The target is an outer membrane lipoprotein BamD-like domain-containing protein from Sorangium cellulosum.

Target sequence: MEARRQGQPRRAIERLDRLLGRYPDSPLAEIARVERLRAIGMLGDKDRTAAEARRYLKDYPRGFGHEEATSASRAGGARP

Starting minibinder sequence: EDLLEGMPPSMRLLIPAVEKPLKGKSSISVDEGKEFVDEIIEIEMDVFPDEAALDNLEKVKKELNSDLDKVKKREEEKQ

All structures are computed, and the effect of each replacement is inferred from predictions rather than measured.

The first design, E32L+I43L, is predicted to bind more weakly than the starting sequence, which remains the parent. Binder Leu32 still lies against target Tyr23, and Leu43 adds target Arg15 to its contacts with Ala12 and Leu16. Binder Ile28 loses target Leu28, but packing is gained elsewhere, so the contacts give no clear explanation.

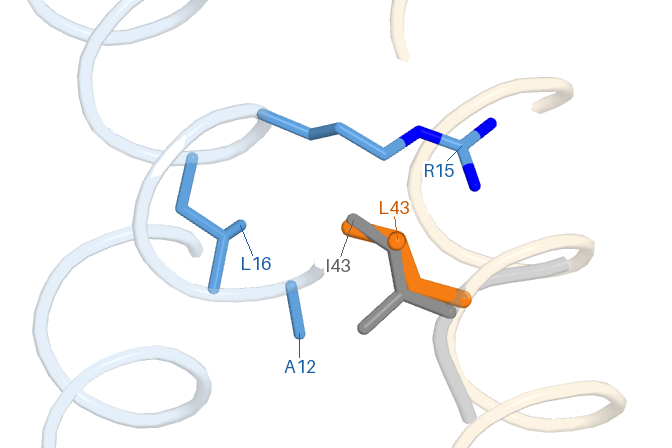
I43L beside target Ala12, Arg15 and Leu16, with the old side chain gray, the new one orange and target residues blue. In every panel, a dashed line is a polar contact in that particular model; the text counts only contacts that most of the models share.

E39S+F48E leaves predicted binding about the same and is not kept. Binder Ser39 trades a salt bridge with target Arg15 for a hydrogen bond and no longer reaches Leu19. Glu48 gives up the phenylalanine's packing against target Arg38 and Met42. Neither the bridge nor the ring appears essential.

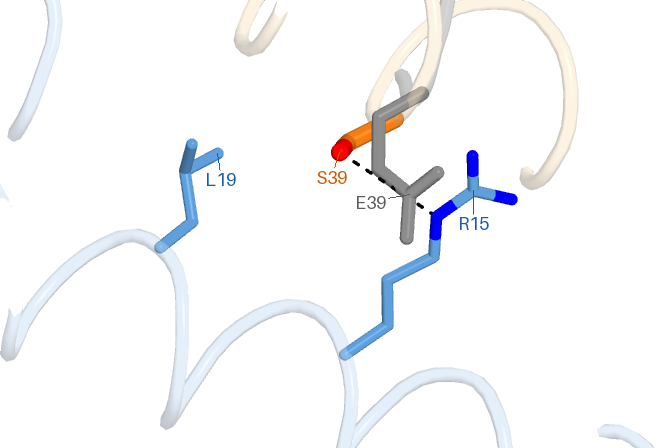
E39S with target Arg15 and Leu19.

S10G+A17F+I43L underperforms the parent in silico. Binder Gly10 lacks the hydroxyl for a hydrogen bond to target Glu35, Phe17 reaches target Pro27 and Leu28, and Leu43 again adds Arg15. The lost bond or glycine's flexibility in a helix may be costly, though Leu43 is also suspect, being common to both weaker designs.

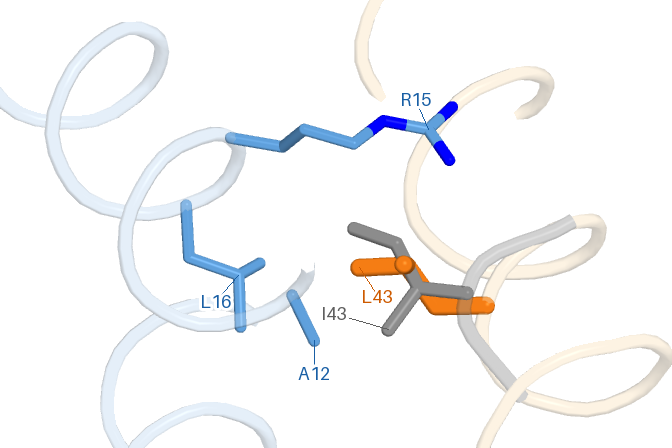
I43L with target Ala12, Arg15 and Leu16.

With F36Y+E42D, predicted binding is essentially unchanged, and the parent stays. Binder Tyr36 keeps target Leu19 and Leu28, exchanges Tyr23 for Ala32 and hydrogen-bonds to the backbone of Ala29. The shorter Asp42 still pairs with target Arg15. Both sites seem to accept a conservative replacement.

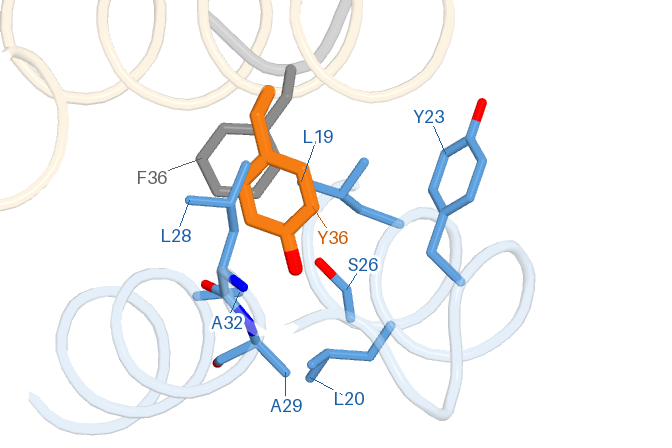
F36Y among target Leu19, Tyr23, Leu28, Ala29 and Ala32.

P9W+E32I performs on a par with the parent in silico and is set aside. Binder Pro9 touches only target Phe64, whereas tryptophan also covers Val34, Arg38, Gly65 and Glu68. Ile32 preserves the contact with target Tyr23. The larger footprint brings no evident net benefit.

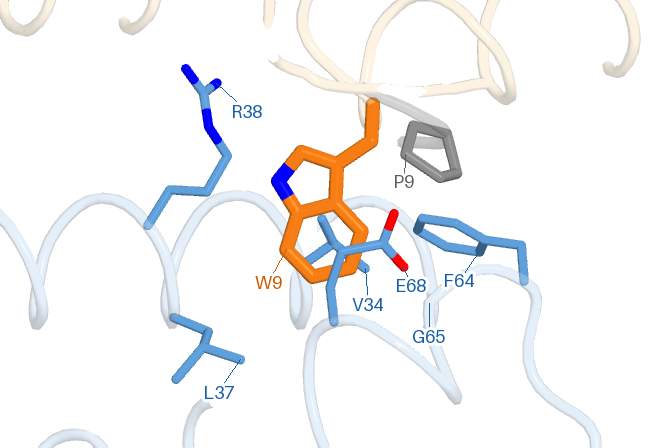
P9W with target Val34, Arg38, Phe64, Gly65 and Glu68.

P9R+E32D is predicted to bind about as tightly as the parent, which is retained. Binder Arg9 rests against target Phe64 as proline does, and Asp32 keeps target Tyr23 while adding a backbone hydrogen bond to it. Quite different side chains can apparently supply these contacts.

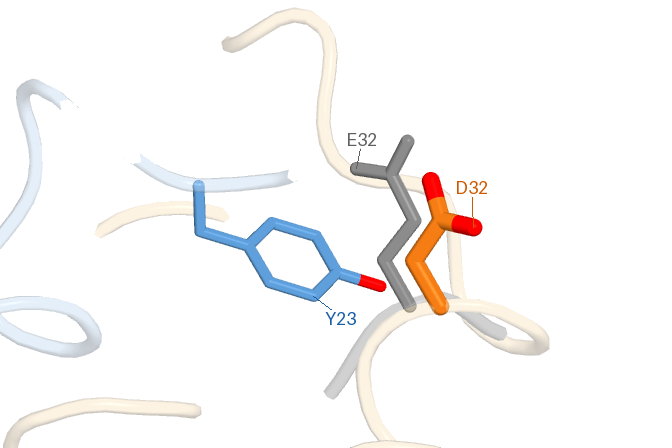
E32D next to target Tyr23.

For E42D+I43R, predicted binding is far weaker, and the binder cannot be placed reliably. Asp42 has already been tolerated, so suspicion falls on Arg43. It puts a long, charged side chain where isoleucine meets the target's nonpolar Ala12 and Leu16, close to the positive Arg15.

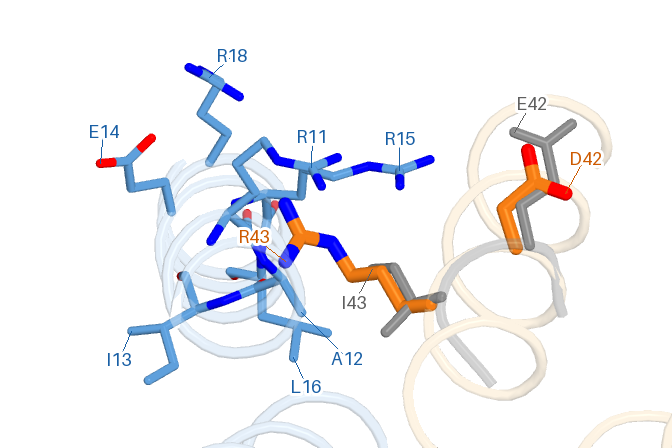
E42D+I43R laid onto the parent's pose, near target Ala12, Arg15 and Leu16.

P21K+E42D outperforms the parent in silico and takes its place. Binder position 21 has no stable target contact as either residue, Asp42 keeps the salt bridge to target Arg15, and binder Glu39 stops packing against that arginine. The contacts do not explain the gain. Removing a proline may steady the first helix, an inference consistent with the lack of benefit from Asp42 alongside Tyr36.

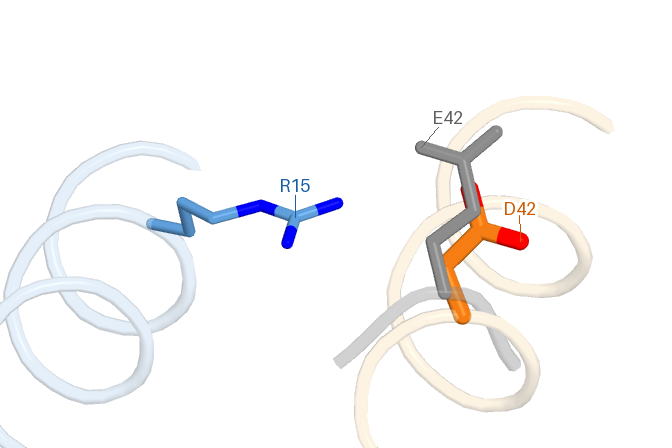
E42D beside target Arg15.

M11V+E35R+V47R is predicted to bind more tightly, and all three replacements carry forward. Binder Arg47 keeps valine's contact with target Met42 and adds a salt bridge to target Glu35, a plausible source of the gain despite the nearby target Arg38. The binder's own residue 35 loses its bridge to target Arg22 and now faces it with a like charge. Position 11 stays off the interface, and binder Phe48 loses its packing.

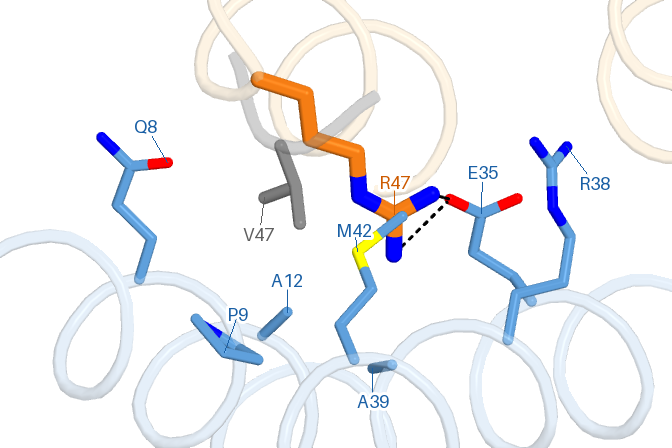
V47R with target Glu35, Arg38 and Met42.

D31L+E44K underperforms the new parent by a wide margin in silico. Binder Glu44 pairs with target Arg38 while lying near target Glu35; lysine reverses this, pairing with Glu35 and confronting Arg38. Binder Ser10 loses its hydrogen bond to that glutamate, and Pro9 leaves target Phe64. Since position 31 has little contact either way, the charge reversal is the likelier cause.

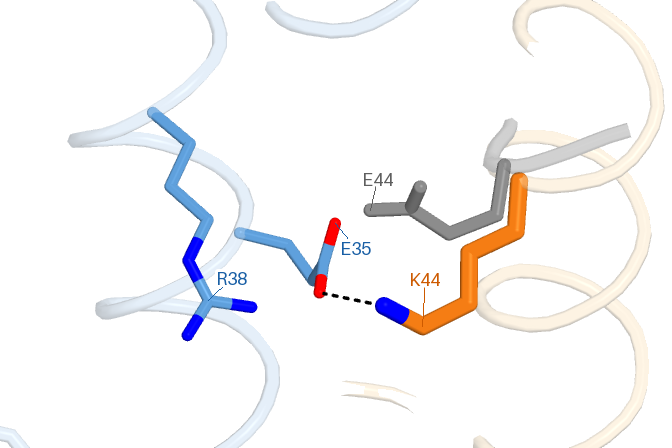
E44K with target Glu35 and Arg38.

Predicted binding is much weaker with I28Y+E32Y. Binder Tyr28 holds target Leu28 but loses Pro27. Tyr32 gives up a hydrogen bond to target Ser26, forms one to the backbone of Leu19 and spreads over Arg22, Tyr23 and Leu28. Binder Arg35 and Phe36 both lose target Tyr23, suggesting that the added bulk displaces useful packing.

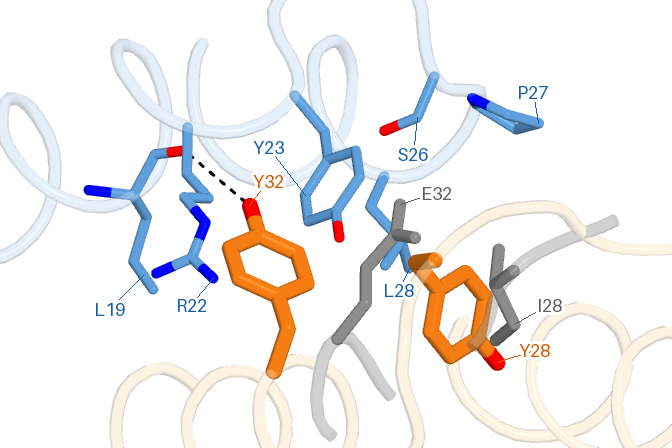
I28Y+E32Y among target Leu19, Arg22, Tyr23, Ser26, Pro27 and Leu28.

E32G+E39K is predicted to bind far more weakly, with no dependable binding arrangement. Gly32 removes the binder side chain that meets target Tyr23 and Ser26, and may loosen the second helix. Lys39 puts a positive charge where glutamate pairs with target Arg15. Either could be responsible.

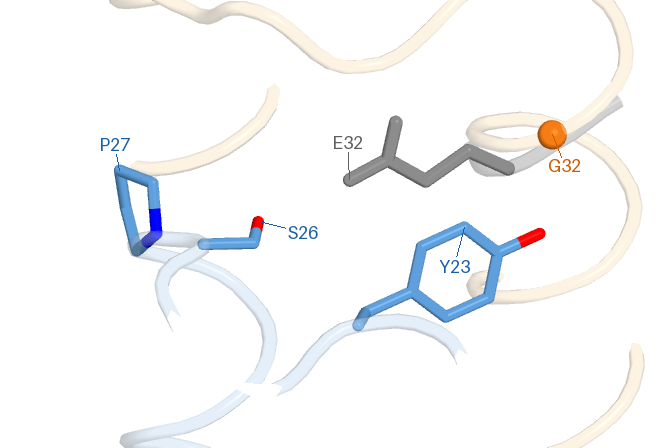
E32G with target Tyr23, Ser26 and Pro27.

L13E+R35A gives stronger predicted binding and becomes the parent. Binder Glu13 retains leucine's contacts with target Ile31 and Phe64. Ala35 only grazes target Leu19 and Tyr23, where arginine packed, but it removes the positive charge beside target Arg22. Binder Phe36 also gains target Ala32. Relief of repulsion may help, though neither replacement is tested alone.

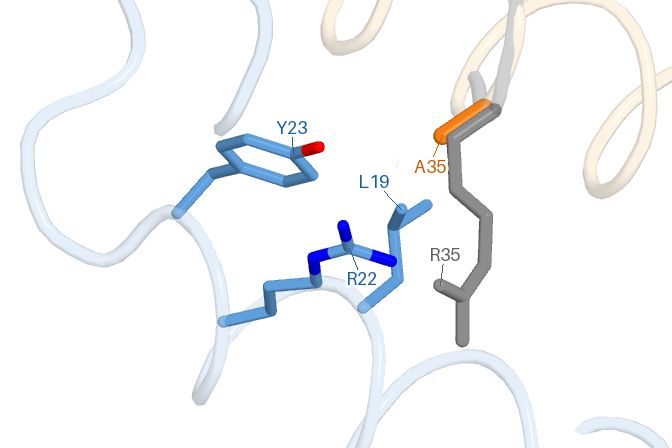
R35A with target Leu19, Arg22 and Tyr23.

In silico, S10K+E32K greatly underperforms this parent. Binder Lys10 lies against target Arg38 instead of hydrogen-bonding to Glu35, and Lys32 keeps target Tyr23 but loses Ser26. The binder shifts, taking Pro9 and Glu13 off target Phe64. The two lost hydrogen bonds may help hold the parent in position.

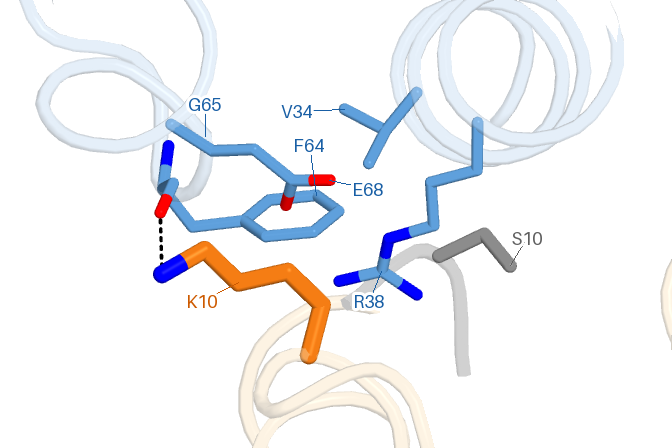
S10K near target Val34, Arg38 and Phe64, with the parent laid onto the new pose.

M7Q+P9S+K78A makes predicted binding much weaker. Binder positions 7 and 78 have no lasting target contact before or after, while Ser9 loses proline's hold on target Phe64. Binder Ser10 and Glu13 lose their contacts too. Tryptophan and arginine both preserved the Phe64 contact earlier, so serine may offer too little nonpolar surface, although indirect effects of the other replacements remain possible.

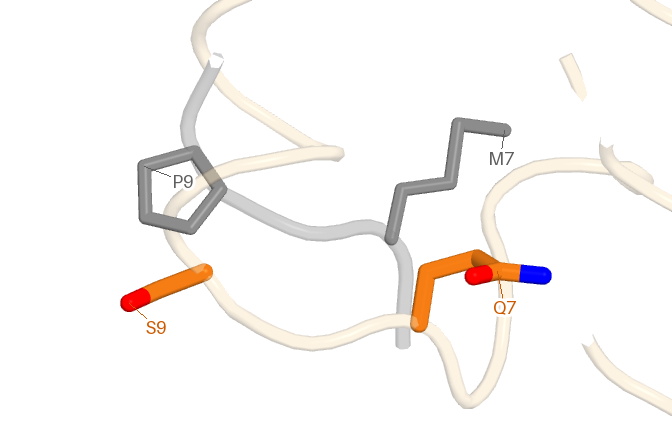
M7Q+P9S with the parent laid onto the new pose and no target residue near enough to draw.

S10E+D31E+G33R is also predicted to bind far more weakly. Binder Glu10 loses the hydrogen bond to target Glu35, which may repel it, and contacts Arg38 instead. Positions 31 and 33 have little contact in either form. The binder again moves, with Pro9 and Glu13 leaving target Phe64, which fits a preference for a small hydrogen-bond donor at position 10.

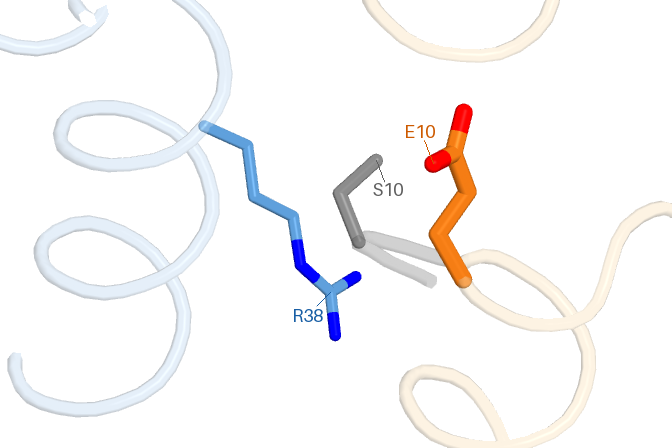
S10E beside target Arg38, with the parent laid onto the new pose.

A35L+I40Y+R47F underperforms heavily in silico. Binder Leu35 gains packing against target Leu19, Arg22 and Tyr23, but Tyr40 keeps only target Ile31, losing Ala32 and Glu35. Phe47 touches target Gln8, Pro9, Ala12 and Met42 yet cannot form arginine's salt bridge. A poor fit at position 40, the missing charge pair or both may outweigh the new nonpolar contacts.

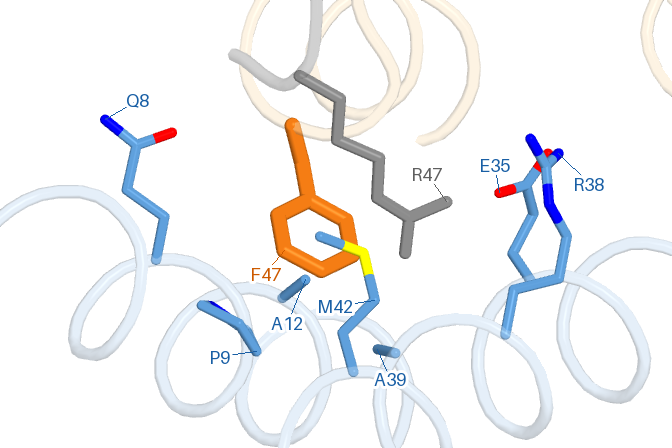
R47F among target Gln8, Pro9, Ala12, Glu35 and Met42.

With A17V+E39K+D46E, predicted binding is far weaker and the binder's placement is uncertain. In the parent, Ala17 skims target Leu28, Glu39 lies against Leu19 and Asp46 has a backbone hydrogen bond with Gln8. Both designs containing Lys39 lack a reliable pose, suggesting repulsion from target Arg15, although neither isolates it.

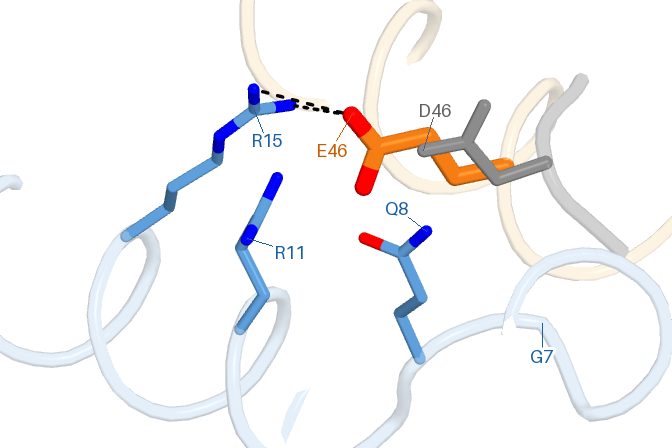
D46E with target Gly7, Gln8, Arg11 and Arg15.

The best design overall is the parent produced by L13E+R35A. It differs from the start by M11V+L13E+P21K+E35A+E42D+V47R and is predicted to bind far more tightly, with a confidently modelled interface.

Final sequence: EDLLEGMPPSVRELIPAVEKKLKGKSSISVDEGKAFVDEIIDIEMDRFPDEAALDNLEKVKKELNSDLDKVKKREEEKQ

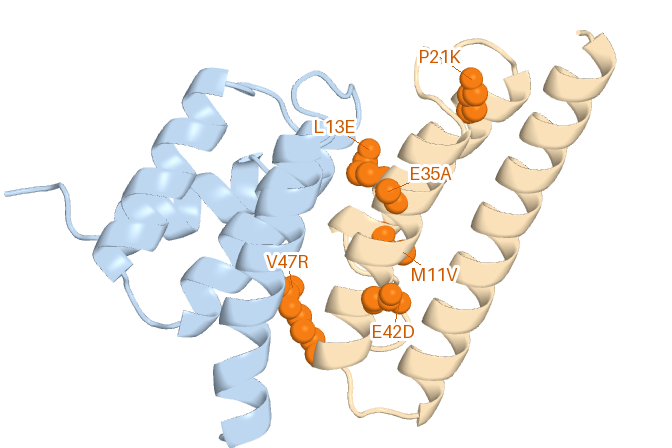
The final complex, with the target pale blue, the binder pale orange and side chains that differ from the start as orange spheres.

The predictions favor a nonpolar face on the binder's second helix: an aromatic ring at 36 against target Leu19 and Leu28, Ile40 against Ile31 and Ala32, and Ile43 against Ala12 and Leu16. Around it, binder Glu44 and Arg47 pair with target Arg38 and Glu35, respectively, and binder Glu32 meets target Tyr23 and Ser26. On the first helix, they favor Ser10 for its hydrogen bond to target Glu35, with side chains at 9, 13 and 14 that cover target Phe64 and Ile31. Alanine suffices at binder position 35, and position 21 may be better without proline.

The replacements to avoid, judging from designs with several changes each, are positive charges at binder positions 39, 43 and 44, glycine or long charged residues at 10, serine at 9, leucine at 43, and tyrosine at 28, 32 or 40. Extra contact alone does not reliably strengthen predicted binding.